A tyrosine on a strand of prefoldin subunit 6 from Hypocreomycetidae lies at the heart of this site. The starting design, an 83-residue minibinder, pairs a strand with its backbone and lays a helix over its ring, while other parts of the binder reach the target's neighbouring helices. The binding effects described here, like the structures behind them, are predicted rather than measured.

Target sequence: MSDPQAQLQSAVASRQKLEGQKQENLGVQQEFDRLQDGETIYKLTGPVLLKQDKVEAESTVKGRLDFISSEISRFETQIKETQDKLEKKKTEIIQIQSGAQAAAGGKGKDGQ

Starting binder: GKPLLFFPPSNPEEEEEEENGYSAAIVIIRNIDEDNFEEAVEIGKRFLAKIFKHSPEALEIAVESLLKVLKEELEEEKKKAAQ

The tyrosine is target Tyr42. The binder's second strand makes backbone hydrogen bonds to it and to target Thr40 and Leu44, and the binder's two helices cover target Leu44, Pro47 and Leu49. Every edit is to the binder, and each mutant is built on and compared with the reference, the best design so far.

Ile29Val shortens a second-strand residue that bonds to the backbone of target Thr40 and rests on Tyr42. With Ile29Val in place, the binder is predicted to match the reference, which stays. Valine keeps both contacts, so the extra carbon of isoleucine seems dispensable.

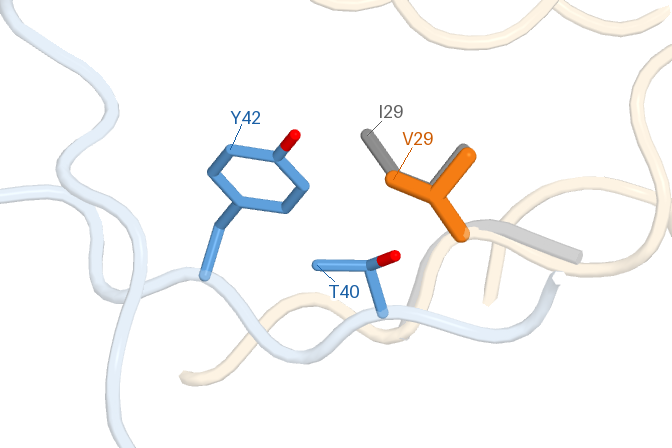
Ile29Val beside target Thr40 and Tyr42, with the old side chain gray, the new one orange and target residues blue. These views use one predicted model apiece and draw its polar contacts as dashes; the text counts only contacts that most of the models share.

Ala58Glu adds a charge in the second helix, where alanine only grazes target Pro47. The predicted result is a neutral change, and the edit is dropped. Glutamate stays just as peripheral, presumably with its charge in solvent.

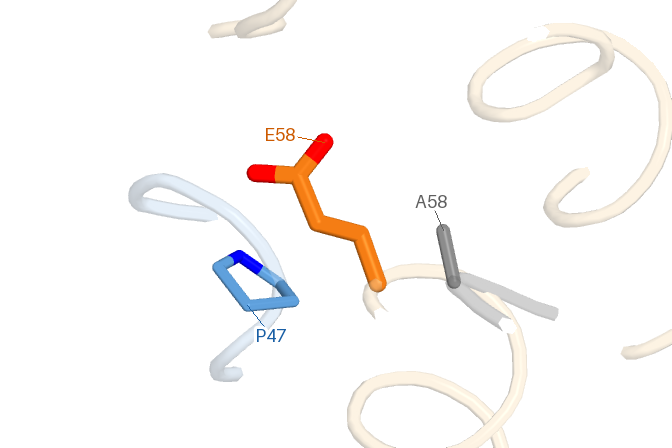
Ala58Glu near target Pro47.

Pro3Ala + Ser23Gly + Ala24Gly trims three residues. Loop residue Pro3 has no lasting target contact, Ser23 brushes target Leu44 and Thr45, and Ala24, on the second strand, hydrogen-bonds through its backbone to target Arg64. Modelling places the mutant level with the reference, and it is not kept. Gly23 still brushes the leucine, and Gly24 retains the bond, which needs no side chain.

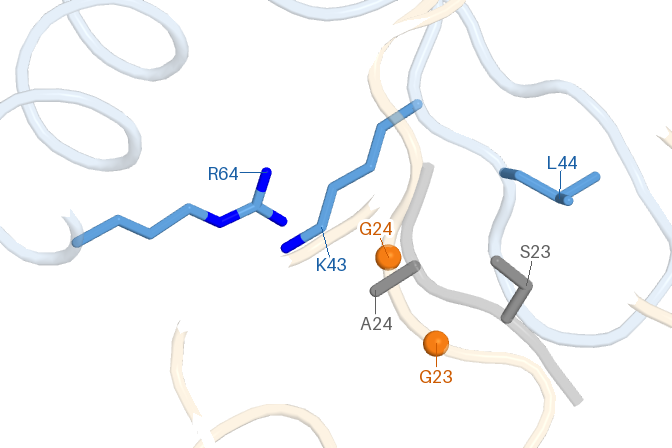
Ala24Gly and Ser23Gly with target Lys43, Leu44 and Arg64.

Ile26Phe puts a ring on the second strand, where isoleucine leans on target Phe32. With it in place, the binder is predicted to outbind the reference, and this mutant takes over. The ring keeps target Phe32 and also reaches Lys43, Gln52, Ala57, Thr60, Val61 and Arg64. It probably fills a hollow between the target's strands and helices that isoleucine is too small to occupy.

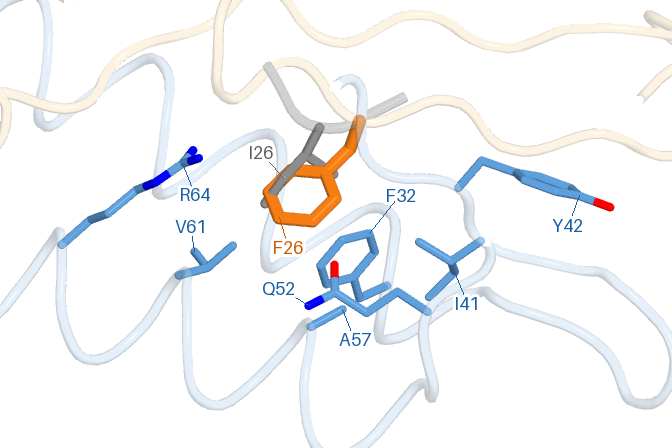
Ile26Phe among target Phe32, Ile41, Tyr42, Gln52, Ala57, Val61 and Arg64.

Ile29Val returns on this new background, where isoleucine still pairs with target Thr40 and touches Tyr42. The computed effect is neutral, so the reference stands. Both contacts survive again, suggesting that either β-branched residue suits this strand position.

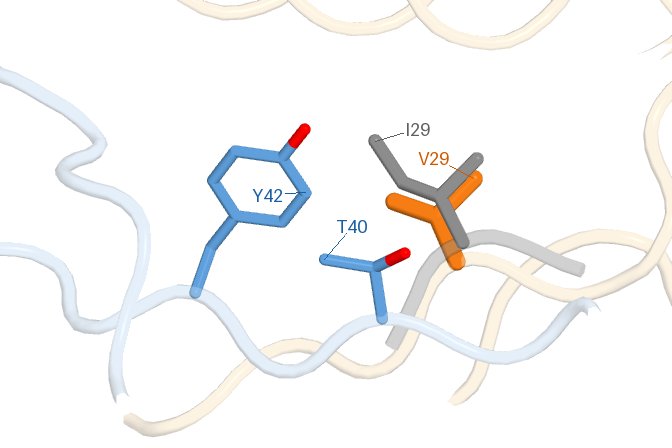
Ile29Val next to target Thr40 and Tyr42.

Phe52Met replaces a first-helix ring that covers target Leu44, Gly46 and Pro47. Prediction puts the mutant on a par with the reference, and it is set aside. Methionine holds the leucine and proline but not the glycine, and binder Ile51 slips off target Leu44. A flexible hydrophobic chain apparently covers enough of this patch.

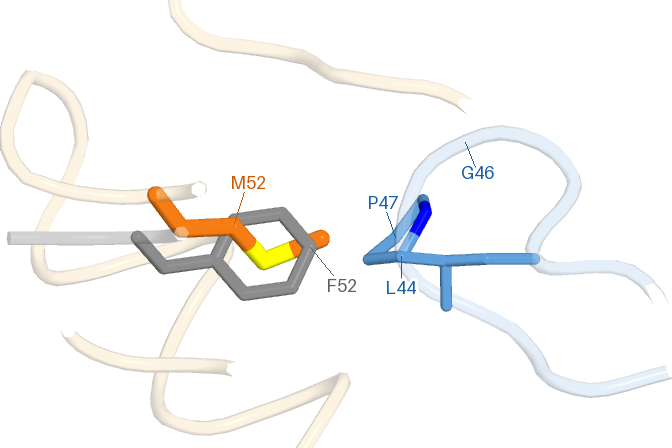
Phe52Met over target Leu44, Gly46 and Pro47.

Ser10Asn alters a loop residue that, in the reference, only skims target Gln21, Glu24, Asn25 and Arg64. With asparagine there, the binder is expected to match the reference, which is retained. Asn10 finds no stable partner, and binder Ile29 loses its backbone bond to target Thr40. The serine probably offers little to lose.

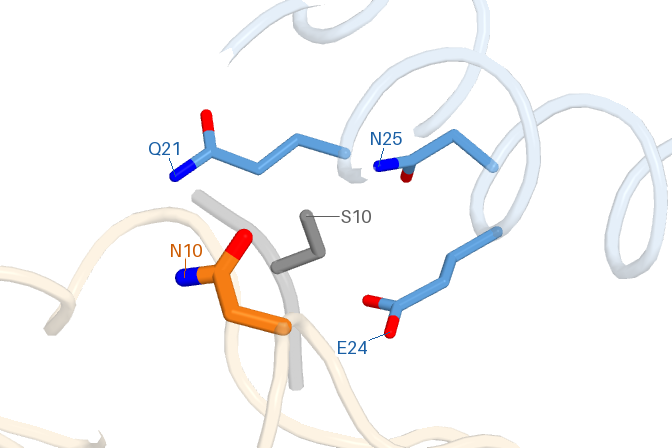
Ser10Asn near target Gln21, Glu24 and Asn25.

Val27His + Phe52Leu + Glu73Asp spans the second strand and both helices. Val27 pairs with target Tyr42 and sits against Leu49, Phe52 covers target Leu44, Gly46 and Pro47, and Glu73 touches and hydrogen-bonds to target Tyr42. The prediction is a large setback, and the mutant is discarded. No reliable bound arrangement emerges, so its contacts cannot be read. A polar ring may fit poorly against target Leu49, and aspartate may fall short of the tyrosine, but neither is tested alone.

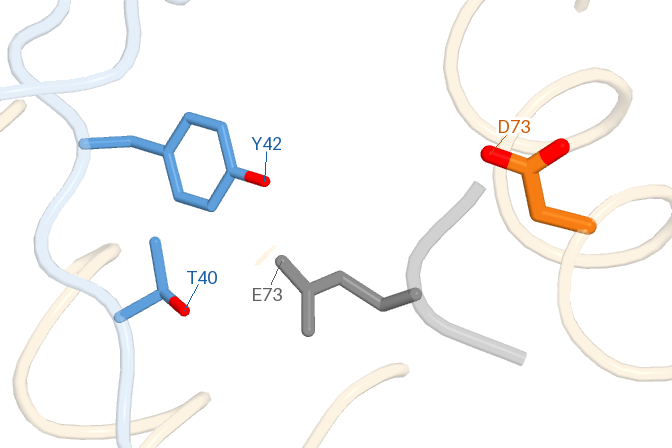
Glu73Asp with target Thr40 and Tyr42, the mutant overlaid on the reference's pose.

Leu5Gln + Ala24Gly + Ile29Val combines two familiar edits with one on the first strand, where Leu5 grazes target Glu31. Ala24 bonds to target Arg64, and Ile29 meets target Thr40 and Tyr42. Modelling ranks the mutant above the reference, and all three edits are carried forward. The contacts are essentially unchanged and do not explain the gain. Leu5Gln is the only newcomer, but the combination could be what matters.

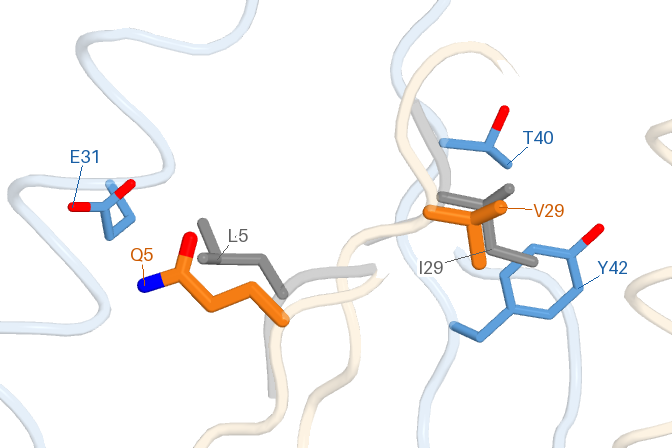
Ile29Val and Leu5Gln with target Glu31, Thr40 and Tyr42.

Glu15Ala + Gly24Asp + Glu73Phe moves charges around. Loop residue Glu15 brushes target Lys17, Gly24 bonds through its backbone to target Arg64, and Glu73 hydrogen-bonds to target Thr40 and Tyr42. With these edits, the binder is predicted to underperform the reference, which stays. Ala15 loses touch, Asp24 adds a salt bridge to the arginine, and Phe73 lies against the threonine and tyrosine without bonding to either. An exposed salt bridge may not repay the lost hydrogen bonds, though the effects cannot be separated.

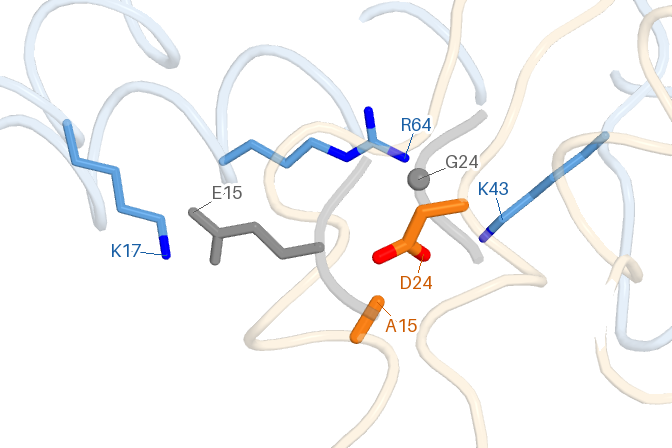
Gly24Asp and Glu15Ala with target Lys17, Lys43 and Arg64.

Phe7Leu + Ser10Thr + Tyr22His changes the first strand and the loop after it. Phe7 rests on target Val28 and Glu31, Ser10 skims the same helix around target Gln21 and Glu24, and Tyr22 grazes target Leu44. The computed result is an improvement, and this mutant becomes the reference. Leu7 and His22 keep their predecessors' contacts, while Thr10 settles on target Gln21 and hydrogen-bonds to Glu24, which binder Pro8 now touches too. Binder Ala25 and Ile28 give up packing on target Leu44 and Phe32, respectively. A better-seated loop is a plausible cause, with no single edit proven responsible.

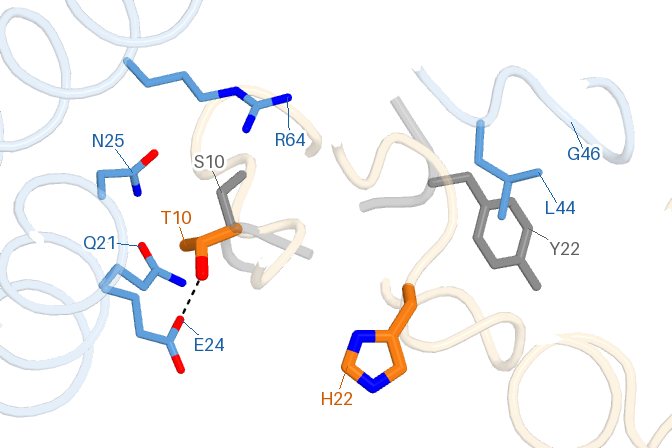
Ser10Thr and Tyr22His with target Gln21, Glu24, Asn25, Leu44, Gly46 and Arg64.

Gln5Ile + Val27Ser + Leu66Phe edits a residue that brushes target Glu31, along with two, on the second strand and second helix, that flank target Leu49. Prediction places the mutant far below the reference, and it is dropped. Ile5 makes no lasting contact and Phe66 still reaches the leucine, but Ser27 keeps only its backbone bond to target Tyr42. Binder Val29 also loses its bond to target Thr40, and a few contacts gained elsewhere evidently do not compensate. As with histidine earlier, a polar residue at 27 may spoil the hydrophobic seal.

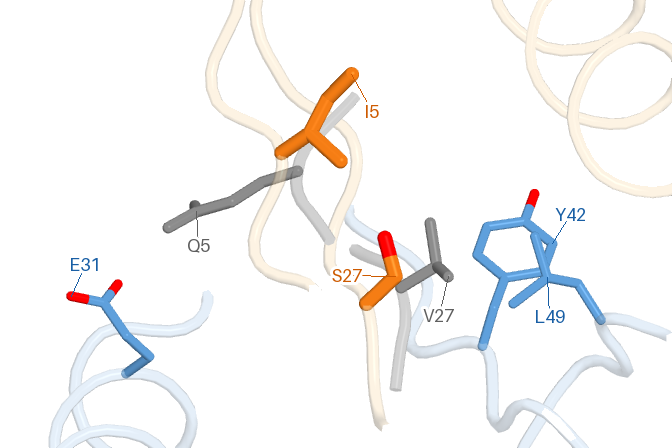
Val27Ser and Gln5Ile with target Glu31, Tyr42 and Leu49.

Leu7Trp enlarges the first-strand residue lying on target Val28 and Glu31. With tryptophan in place, the binder is predicted to underperform the reference, so leucine stays. Trp7 touches the same pair and binder Ala25 regains target Leu44, but binder Pro8 and Thr10 both lose their hold on target Glu24. The bulky ring probably nudges the adjoining loop off the helix.

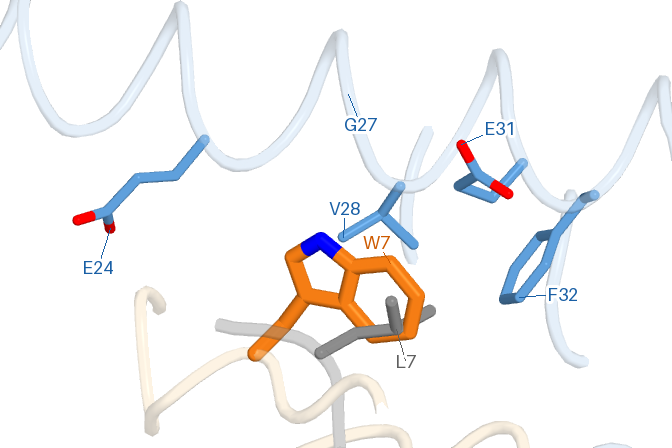
Leu7Trp against target Glu24, Gly27, Val28, Glu31 and Phe32.

Pro8Ser + Phe26Val + Val29Met changes the proline on target Glu24, the ring nestled among target Phe32, Ile41, Lys43, Ala57, Thr60 and Val61, and the valine on target Tyr42. The predicted outcome is a setback, and nothing is kept. Met29 preserves the valine's contacts, while Ser8 loses touch and binder Pro9 moves onto the helix. Val26 reaches only target Phe32. Emptying the hollow is the likeliest cost, since isoleucine alone at 26 also ranks below phenylalanine.

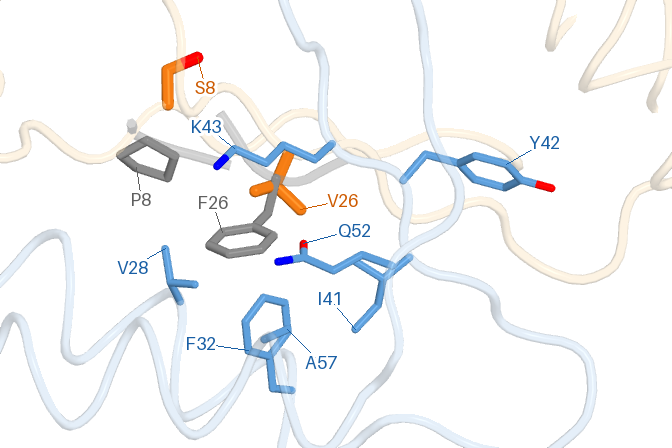
Phe26Val and Pro8Ser with target Val28, Phe32, Ile41, Tyr42, Lys43, Gln52 and Ala57.

Pro8Leu + Ala25Phe + Ile28Ser replaces that same proline and two second-strand residues: Ala25, backbone-paired with target Leu44, and Ile28, which rests on target Leu35. Modelling puts the mutant well below the reference, which stands. Leu8 and Ser28 make only glancing contacts. Phe25 gains packing on target Leu44, but binder Gly24 loses a backbone bond to that leucine and binder Ile51 leaves it. Crowding there and lost hydrophobic cover at target Leu35 may both contribute.

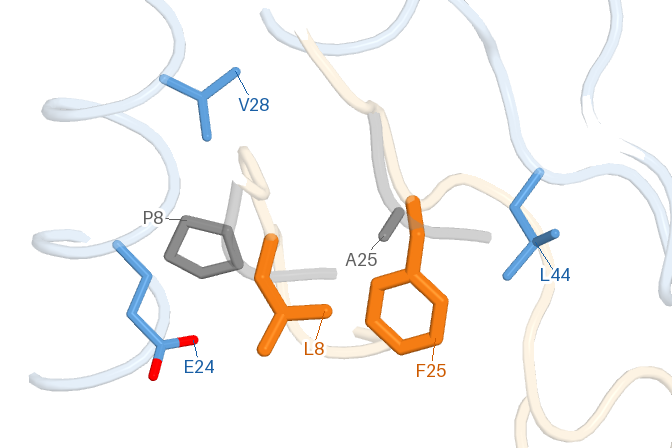
Ala25Phe and Pro8Leu with target Glu24, Val28 and Leu44.

Val69Ile lengthens a second-helix residue that touches target Tyr42 and Leu49. With it in place, the binder is expected to match the reference, and valine is retained. Isoleucine keeps both partners, and binder Ala62 gains a backbone bond to target Pro47. There seems to be room for another carbon but little reward.

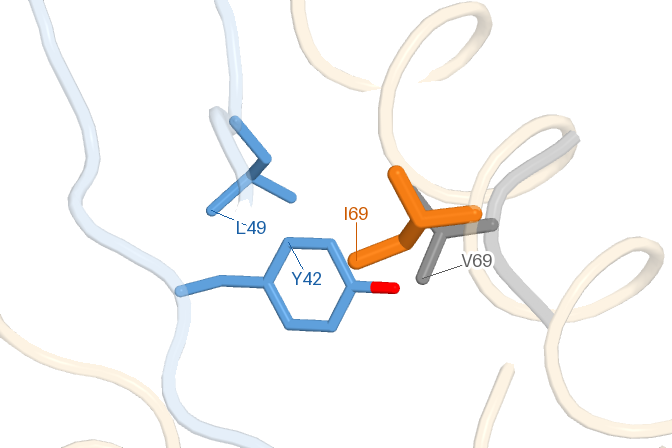
Val69Ile beside target Tyr42 and Leu49.

Leu7Phe + Val29Leu + Ser65Asn alters the leucine on target Val28 and Glu31, the valine at target Thr40 and Tyr42, and a second-helix serine that hydrogen-bonds to the backbone of target Leu49. The forecast is a setback, and the reference stays. All three keep their contacts, and Asn65 adds target Val48. The loop shifts, however: binder Pro8 and Thr10 leave target Glu24, and Thr10 trades target Gln21 for Asn25. The resemblance to Leu7Trp suggests that a ring at 7 unseats the loop, though the other edits may share the cost.

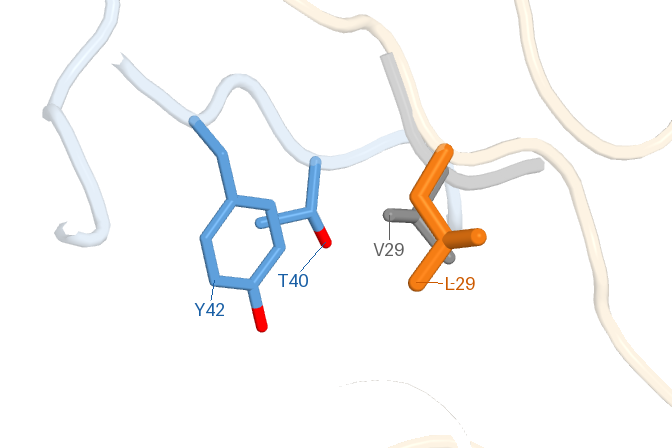
Val29Leu with target Thr40 and Tyr42.

Gln5Asn + Glu13Met + Val29Asn edits the glutamine grazing target Glu31, a loop glutamate lying on target Phe67, and again the valine on target Tyr42. Prediction places the mutant far below the reference, and it is discarded. Asn5 gains a hydrogen bond to the glutamate, and Met13 and Asn29 keep the old contacts, but binder Val27 comes away from target Leu49. The contacts hardly account for so large a drop, although asparagine's poor strand-forming tendency may matter at 29.

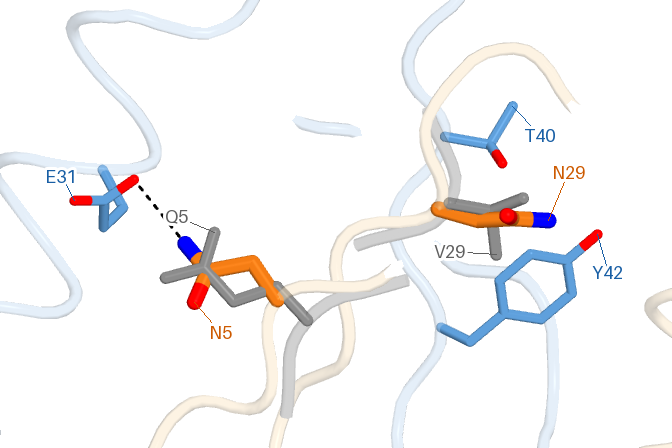
Val29Asn and Gln5Asn with target Glu31, Thr40 and Tyr42.

Pro12Gln + Ile28Gln + Val69Met replaces a loop proline on target Phe67 and Ile68, the isoleucine on target Leu35, and the valine on target Tyr42 and Leu49. With these in place, the binder is predicted to fall far short of the reference, which stays. Gln28 and Met69 keep their partners, but Gln12 has none. Binder Glu13 also leaves target Phe67, and Thr10 loses its bond to target Glu24. The proline may brace the loop, and a polar residue at 28 may again be costly.

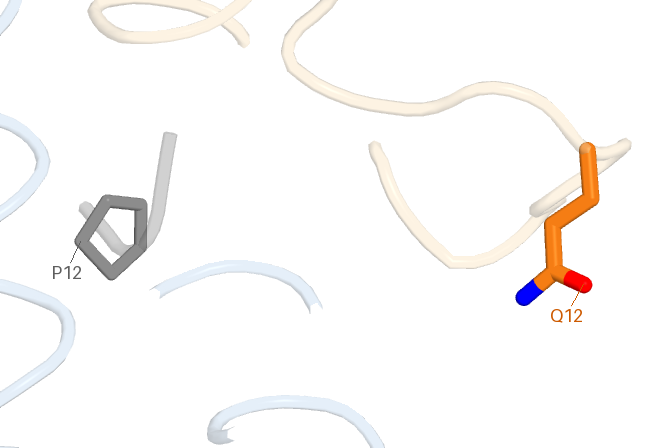
Pro12Gln, with the reference binder overlaid on the mutant's pose.

The best design overall is the one produced by Phe7Leu + Ser10Thr + Tyr22His. It also carries Leu5Gln + Ala24Gly + Ile26Phe + Ile29Val, has a confidently modelled interface, and is predicted to bind far better than the starting design.

Final binder: GKPLQFLPPTNPEEEEEEENGHSGAFVIVRNIDEDNFEEAVEIGKRFLAKIFKHSPEALEIAVESLLKVLKEELEEEKKKAAQ

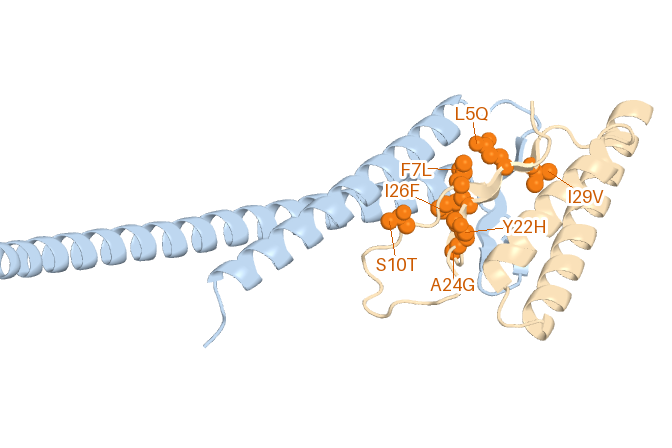
The whole final complex, with the target pale blue, the binder pale orange and side chains that differ from the start as orange spheres.

Against this target, the predictions favor a binder strand, residues 24 to 29, paired with the backbone of target Thr40, Tyr42 and Leu44. The clearest side-chain preference is phenylalanine at binder 26, filling the hollow beside target Phe32. Valine at 27, isoleucine at 28 and either of those at 29 suit the rest of the strand, with Arg30 forming salt bridges to target Glu31 and Glu39.

On the binder's helices, the models favor hydrophobic cover for target Tyr42, Leu44, Pro47 and Leu49, with phenylalanine or methionine at 52 and valine or isoleucine at 69. Ser65 and Glu73 supply hydrogen bonds. Facing the target's helices, they favor leucine at binder 7, alongside a loop held by Pro8, Thr10 and Pro12.

The predictions argue against a smaller side chain at 26 or a bulky ring at 7. Less certainly, because the evidence comes from combined edits, they also disfavor polar residues at 27 to 29, a large residue at 25, and removing the loop prolines at 8 and 12 or the glutamate at 73.